# Mutating a minibinder against an ImmA/IrrE family metallo-endopeptidase

The target is an ImmA/IrrE family metallo-endopeptidase from an unclassified Halobacillus, possibly just one domain of it.

Target sequence: MKYQIFIHYKPHESRYTRFGRYEEIVINSTKDPLIQREQFFHEFCHALRHVGKQTMMPEAFRELQERDARNFTLYAALPYHMIKKYNLQDPEIIERLSQDFKVSPSLCVERLDQIQRRYISAREENCTTCIAEDSLRYL

Starting binder: NAAEMFVHIFVERGEPVVFLQNGHGDMIKLMTVDKDDPEAQRLAAELKRAAEELERDPSPENRREFYRALALLMQHNWRKNGLIPPAQ

Predicted structure:
Amino acid sequence: MKYQIFIHYKPHESRYTRFGRYEEIVINSTKDPLIQREQFFHEFCHALRHVGKQTMMPEAFRELQERDARNFTLYAALPYHMIKKYNLQDPEIIERLSQDFKVSPSLCVERLDQIQRRYISAREENCTTCIAEDSLRYL
Amino acid sequence: NAAEMFVHIFVERGEPVVFLQNGHGDMIKLMTVDKDDPEAQRLAAELKRAAEELERDPSPENRREFYRALALLMQHNWRKNGLIPPAQ
Repeated sequence: MKYQIFIHYKPHESRYTRFGRYEEIVINSTKDPLIQREQFFHEFCHALRHVGKQTMMPEAFRELQERDARNFTLYAALPYHMIKKYNLQDPEIIERLSQDFKVSPSLCVERLDQIQRRYISAREENCTTCIAEDSLRYL
Repeated sequence: NAAEMFVHIFVERGEPVVFLQNGHGDMIKLMTVDKDDPEAQRLAAELKRAAEELERDPSPENRREFYRALALLMQHNWRKNGLIPPAQ
């Protein structure tokens, strides 16, 4: 592994922290396992993409970083290339995705809606690259 | 329970509008239910009924029926937009 980030499960709010060369993600161990998995992807986005301490930056910038982390979670936890292999006409699709990917049904609905909106936009622009570029941006 | 999903249905200009409220409190508009589409109207009514039953009795069976009702309405909307093949 090229980079080393330590992962701890503790009874306090999930966070990413860096102290010099030491990097850690703390996941709130009091949360439901599905929420812990979502929080892991959320904090992992901060580790990969965000610099500076959020407590020392303007609120508008902090909100942009948090929105980026929420969006990253959707892509990383529910990758389009895996979801497209499912029968999207399955009436049980929400529960099946939630069980298979170990994320909340709410996240599954949000991701399915996101995929449909991006497919419609790409079709209208006659551009499949828009979908692929967004996926690559969060990998 | 932060894993819980909330669905809100409002009527706007005679058409039901379905929103998802996620675990962060965001309101995400999933669809507007076409008033001239009897099947979409039926599916929206079934979703509303399933949501009310789940609120009254939050059992695993009622939760599965709620997810199923939501999926069926979303899938109908996707077929109308050509995202997935027609059901028949």

None of these binders has been made or tested; all structures and binding effects are predictions.

## Arg68Tyr and Ala87Ser

Each candidate mutates the parent, the best binder so far. Arg68, in the binder's second helix, rests on target Pro91 and forms a salt bridge with Glu92; loop residue Ala87 grazes target Gln89. Do these mutations improve binding?

Prediction: No, a large regression. No reliable pose emerges. Losing the salt bridge is a plausible cause, though neither mutation is tried alone.

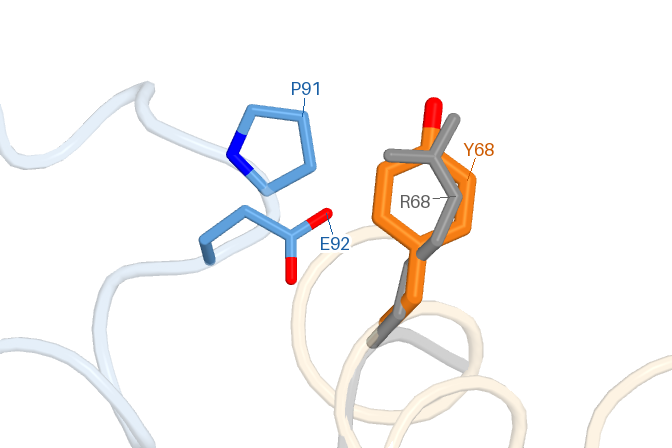
Arg68Tyr overlaid on the parent's pose near Pro91 and Glu92, with the old side chain gray, the new orange and target residues blue. The close-ups each come from a single predicted structure, whose polar contacts are dashed; a bond that most other predictions lack is treated as absent in the text.

## Asn81Met

Binder Asn81 ends the second helix, touching target Ile120 and making a backbone hydrogen bond with Arg123. Where does this candidate rank?

Prediction: About level with the parent. Methionine keeps both contacts, and binder Arg79 gains a hydrogen bond to target Gln89. The asparagine side chain seems dispensable.

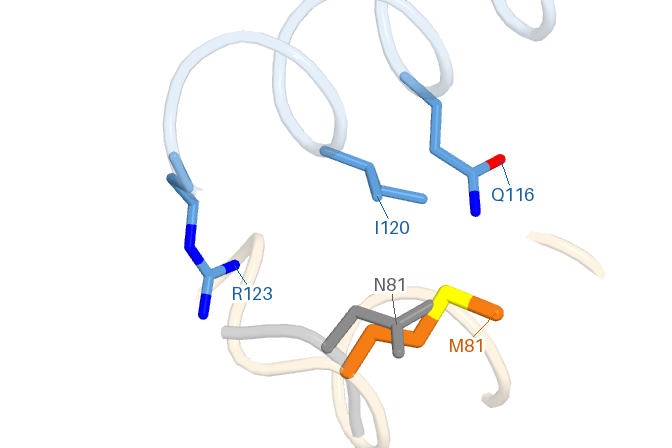
Asn81Met near target Gln116, Ile120 and Arg123.

## Leu20Val

Leu20, on the binder's second strand, lies against target Val109 and Glu110. Could valine give a tighter hold?

Prediction: No, a looser hold. Valine only brushes Val109, probably being too short to fill the space. Binder His24 and Leu70 also lose contact with target Arg70 and Val109, respectively.

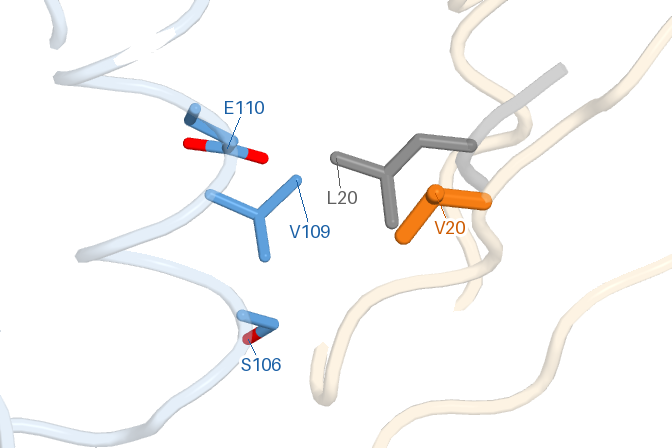
Leu20Val near target Ser106, Val109 and Glu110.

## Gly82Arg

Gly82, just past the binder's second helix, skims target Tyr119 and Arg123. Is the arginine candidate a worse binder?

Prediction: Yes, far worse. The contacts stay equally faint and do not explain this. Perhaps the turn needs glycine's flexibility, or Arg123 repels the added charge.

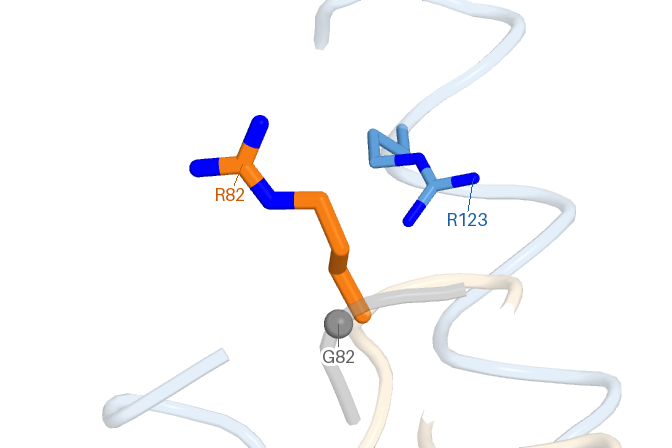
Gly82Arg near target Arg123.

## Gln75Leu and Asn81Glu

Gln75, in the binder's second helix, hydrogen-bonds to the backbone of target Leu88 and Asp90 and touches Gln89. Binder Asn81 meets target Ile120 and Arg123. Does this pair hurt or help binding?

Prediction: It hurts badly, leaving no dependable pose. Leucine's side chain cannot make glutamine's hydrogen bonds, a likely cost, but the glutamate may contribute too.

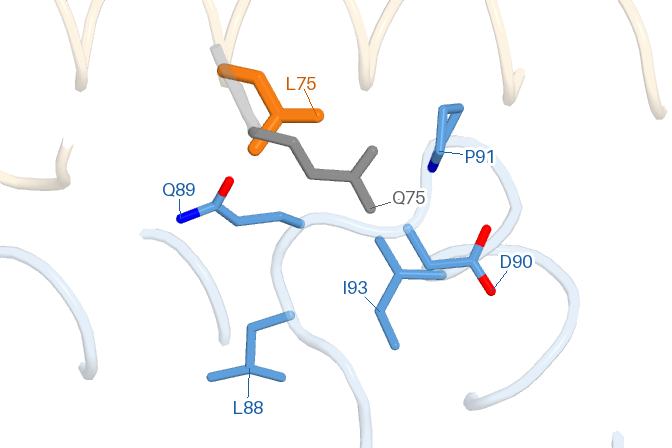
Gln75Leu beside the target's Leu88 to Pro91 loop and Ile93.

## Leu30Val

Leu30, on the binder's third strand, presses against target Val109 and Asp113. Does binding go down with valine?

Prediction: Yes, it goes down. Valine makes no lasting contact, and binder Leu20 leaves target Val109 and Glu110. New contacts from binder Ile28 and Tyr67 apparently cannot replace leucine's reach.

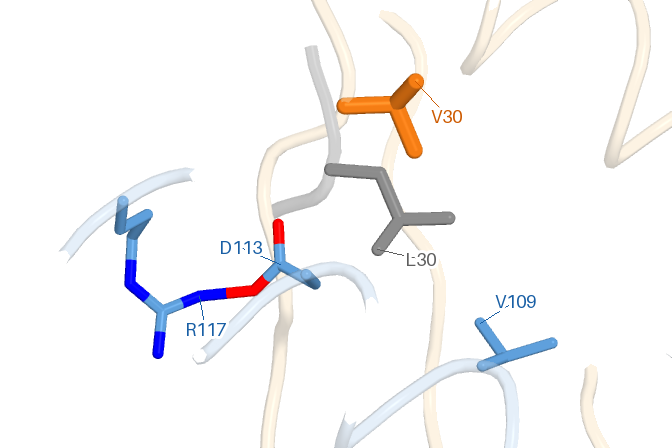
Leu30Val near target Val109, Asp113 and Arg117.

## Asn81Pro

Binder Asn81 still sits against target Ile120, with its backbone hydrogen bond to Arg123. Is proline an improvement?

Prediction: No, a severe regression. Both contacts vanish and the binder shifts, also losing contacts with target Arg70, Glu95 and Glu110. Since methionine is tolerated here, proline probably distorts the helix end.

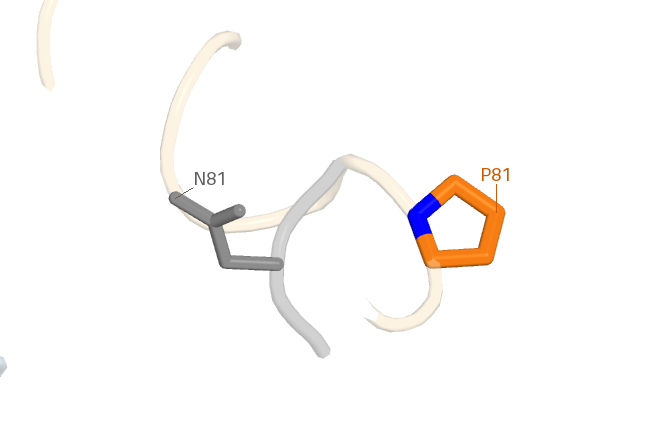
Asn81Pro, with the parent overlaid on the candidate's pose and no target residue close enough to draw.

## Arg68Glu and Leu70Phe

Binder Arg68 contacts target Pro91 and Glu92, while its helical neighbour Leu70 nestles against target Ile94 and Val109. How does the pair rank against the parent?

Prediction: Far below it, with no trustworthy pose. Glutamate may repel Glu92, and phenylalanine may crowd the hydrophobic patch; their effects cannot be separated.

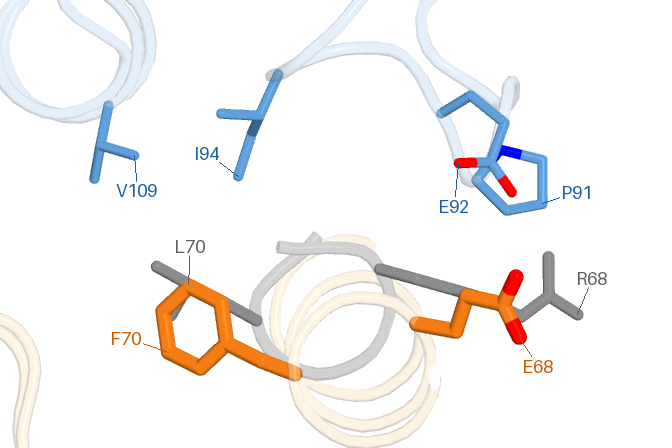
Arg68Glu and Leu70Phe overlaid on the parent's pose near target Pro91, Glu92, Ile94 and Val109.

## Leu30Glu

Binder Leu30 covers target Val109 and Asp113. Might glutamate tighten the hold?

Prediction: No, the hold is much looser. Glutamate finds no stable partner, and binder Leu20 again disengages. Binder Lys29 trades its backbone hydrogen bond with target Arg117 for a salt bridge to Asp113. An acid probably suits neither nonpolar Val109 nor acidic Asp113.

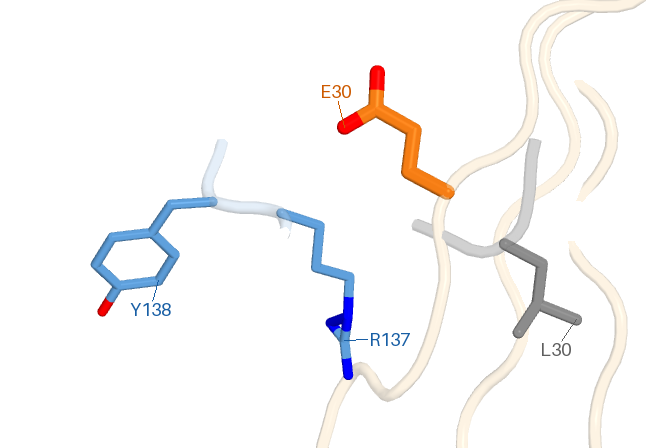
Leu30Glu near target Arg137 and Tyr138, with the parent overlaid on the candidate's pose.

## Ile28Lys

Ile28, on the binder's third strand, leans on target Glu110. Does lysine make a worse binder?

Prediction: No, it binds about the same. Lysine forms a salt bridge with target Asp113, but binder Leu20, His24 and Lys29 each lose a contact. Gain and losses may cancel.

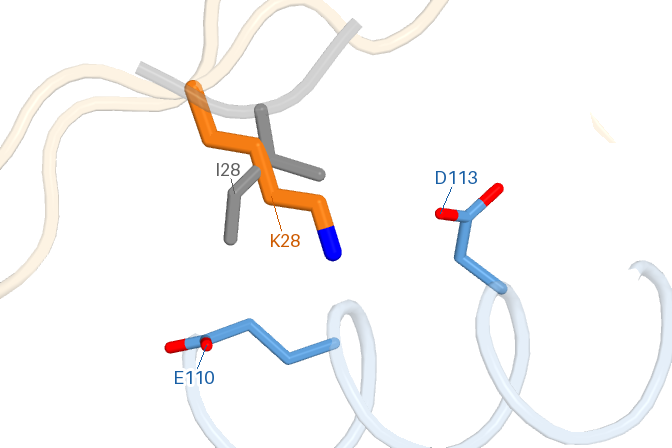
Ile28Lys near target Glu110 and Asp113.

## Trp78Tyr and Ala87Asn

Trp78, in the binder's second helix, lies on target Leu112 and Gln116; binder Ala87 hardly reaches target Gln89. Do these mutations help or hurt?

Prediction: They hurt greatly. Tyrosine keeps Gln116 but loses Leu112, while the asparagine merely grazes target Tyr80 and Lys84. The smaller ring is the likelier cause, though it is not tried alone.

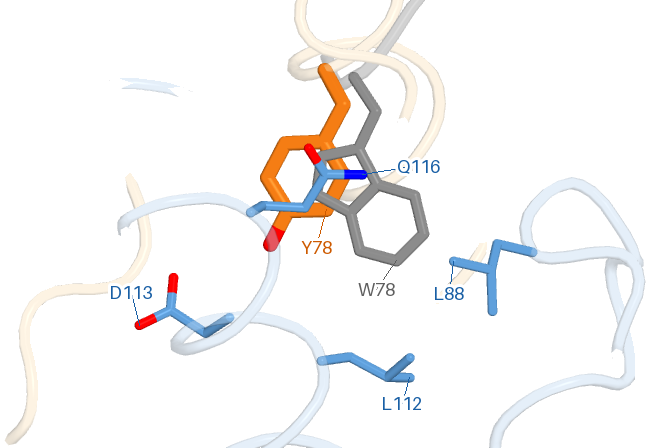
Trp78Tyr near target Leu88, Leu112, Asp113 and Gln116.

## Ala87His

Ala87, in the binder's tail, has only its faint contact with target Gln89. Does binding fall with histidine?

Prediction: No, it stays level. Histidine settles against the target's Asn87, a contact that seems too peripheral to matter.

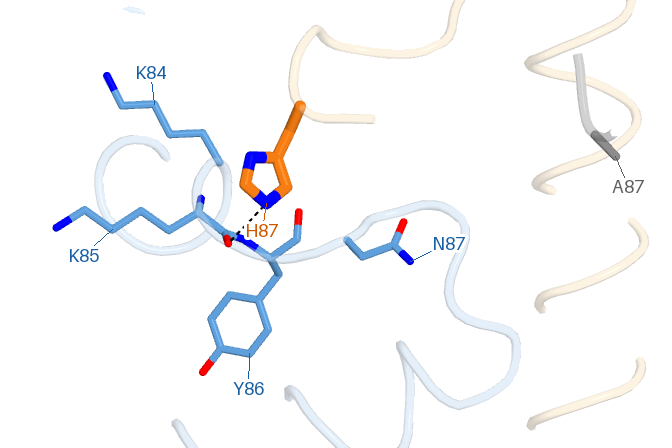
Ala87His near target Lys84 to Asn87, with the parent overlaid on the candidate's pose.

## Leu70Asn and Asn81Leu

Binder Leu70 sits on target Ile94 and Val109, and binder Asn81 by target Ile120 and Arg123. Does this pair improve binding?

Prediction: No, a steep regression, and no convincing pose. Position 81 accepts nonpolar methionine, so suspicion falls on the polar asparagine facing a hydrophobic patch, without proof.

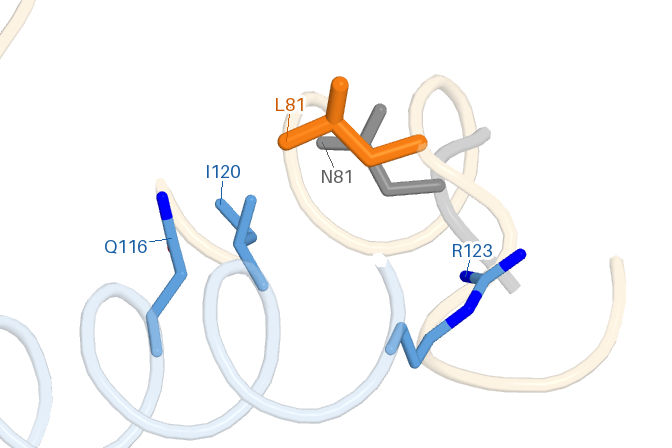
Asn81Leu near target Gln116, Ile120 and Arg123.

## Leu54Phe and Glu65Arg

Leu54 lies in the binder's first helix and Glu65 in its second; neither touches the target consistently. Where does this candidate rank?

Prediction: Above the parent, so both mutations are carried forward. Neither new residue makes lasting target contact, and binder Arg64 loses target Glu95, so contacts do not explain the gain. Phenylalanine might firm up the fold, or arginine suit the acidic target surface nearby.

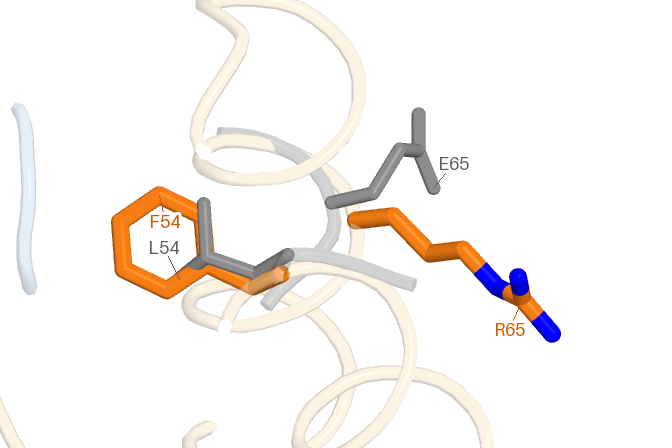
Leu54Phe and Glu65Arg, with no target residue close enough to draw.

## Leu83Phe

In the new parent, Leu83 in the binder's last loop touches target Gln116, Tyr119 and Ile120. Could phenylalanine tighten the hold?

Prediction: Yes, a tighter hold, and the mutation joins the parent. The ring keeps Gln116 and Tyr119 and exchanges Ile120 for Leu88, probably filling this largely nonpolar hollow better. Binder Leu20 also gains target Ser106.

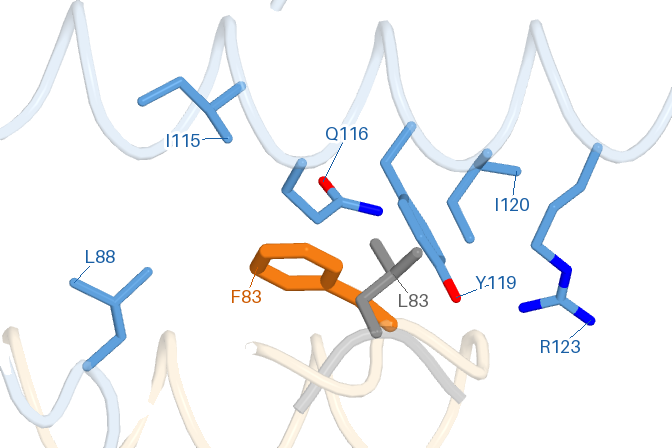
Leu83Phe among target Leu88, Ile115, Gln116, Tyr119, Ile120 and Arg123.

## Met5Ala

Met5, near the binder's N-terminus, spans target Pro105, Ser106 and Val109. Is the alanine candidate a worse binder?

Prediction: No, it binds about the same. Alanine keeps only Ser106, and binder Leu20 and Leu30 each lose a contact. A new hydrogen bond from binder Gln88 to the backbone of target Lys84 may compensate.

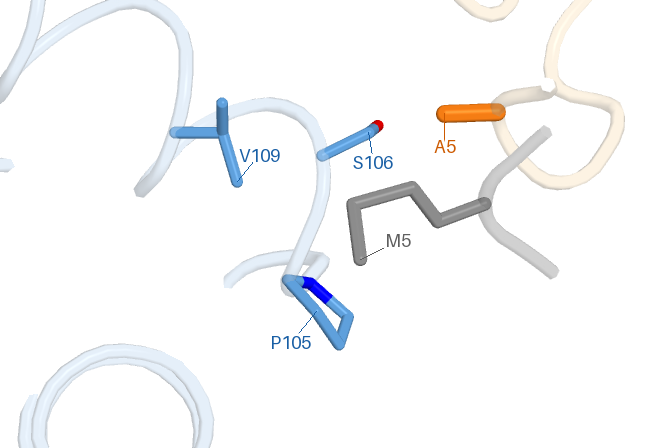
Met5Ala near target Pro105, Ser106 and Val109.

## Ile84Leu

Ile84, in the binder's last loop, now only brushes target Tyr119. Does leucine hurt or help binding?

Prediction: Neither. Leucine meets target Leu88 and Gln89, and binder Pro85 gains a backbone hydrogen bond with Gln89. Extra contacts at this edge apparently add little.

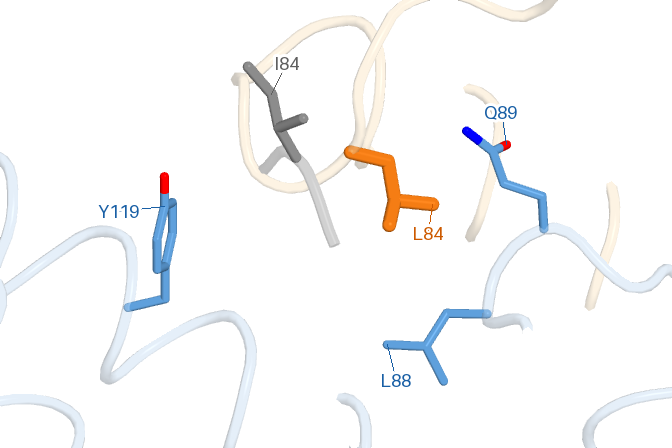
Ile84Leu near target Leu88, Gln89 and Tyr119.

## What this target wants from a binder

The best design carries Leu54Phe, Glu65Arg and Leu83Phe. It is predicted to bind far better than the starting binder, with a confidently modelled interface.

Final binder: NAAEMFVHIFVERGEPVVFLQNGHGDMIKLMTVDKDDPEAQRLAAELKRAAEEFERDPSPENRRRFYRALALLMQHNWRKNGFIPPAQ

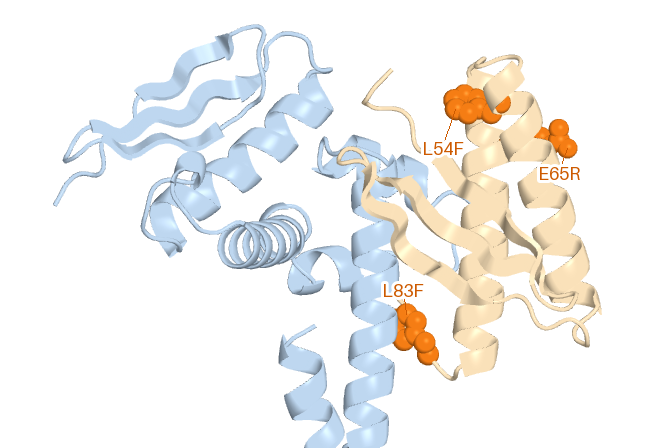
The final complex, with the target pale blue, the binder pale orange and the mutated side chains as orange spheres.

The predictions favor hydrophobic cover over target Ile94, Val109, Leu112 and Leu88. Binder positions 20 and 30 do better with leucine than valine, and 83 with phenylalanine than leucine. Tyr67, Leu70, Met74 and Trp78 supply much of the remaining cover.

Around it, the modelled interface pairs binder Arg64 and Arg68 with target Glu92, and binder Asp26 with target Arg70, while binder Gln75 hydrogen-bonds to the target's backbone. Arg68, Leu70, Gln75 and Trp78 look worth keeping, though each is changed only alongside another mutation. Phe54 and Arg65 are favored as a pair, without direct contact.

The binder tolerates Ala5, Lys28, Met81, Leu84 or His87 individually, with no predicted gain. The predictions argue against shortening the leucines on its strands, and most strongly against glutamate at 30, proline at 81 and arginine in place of Gly82.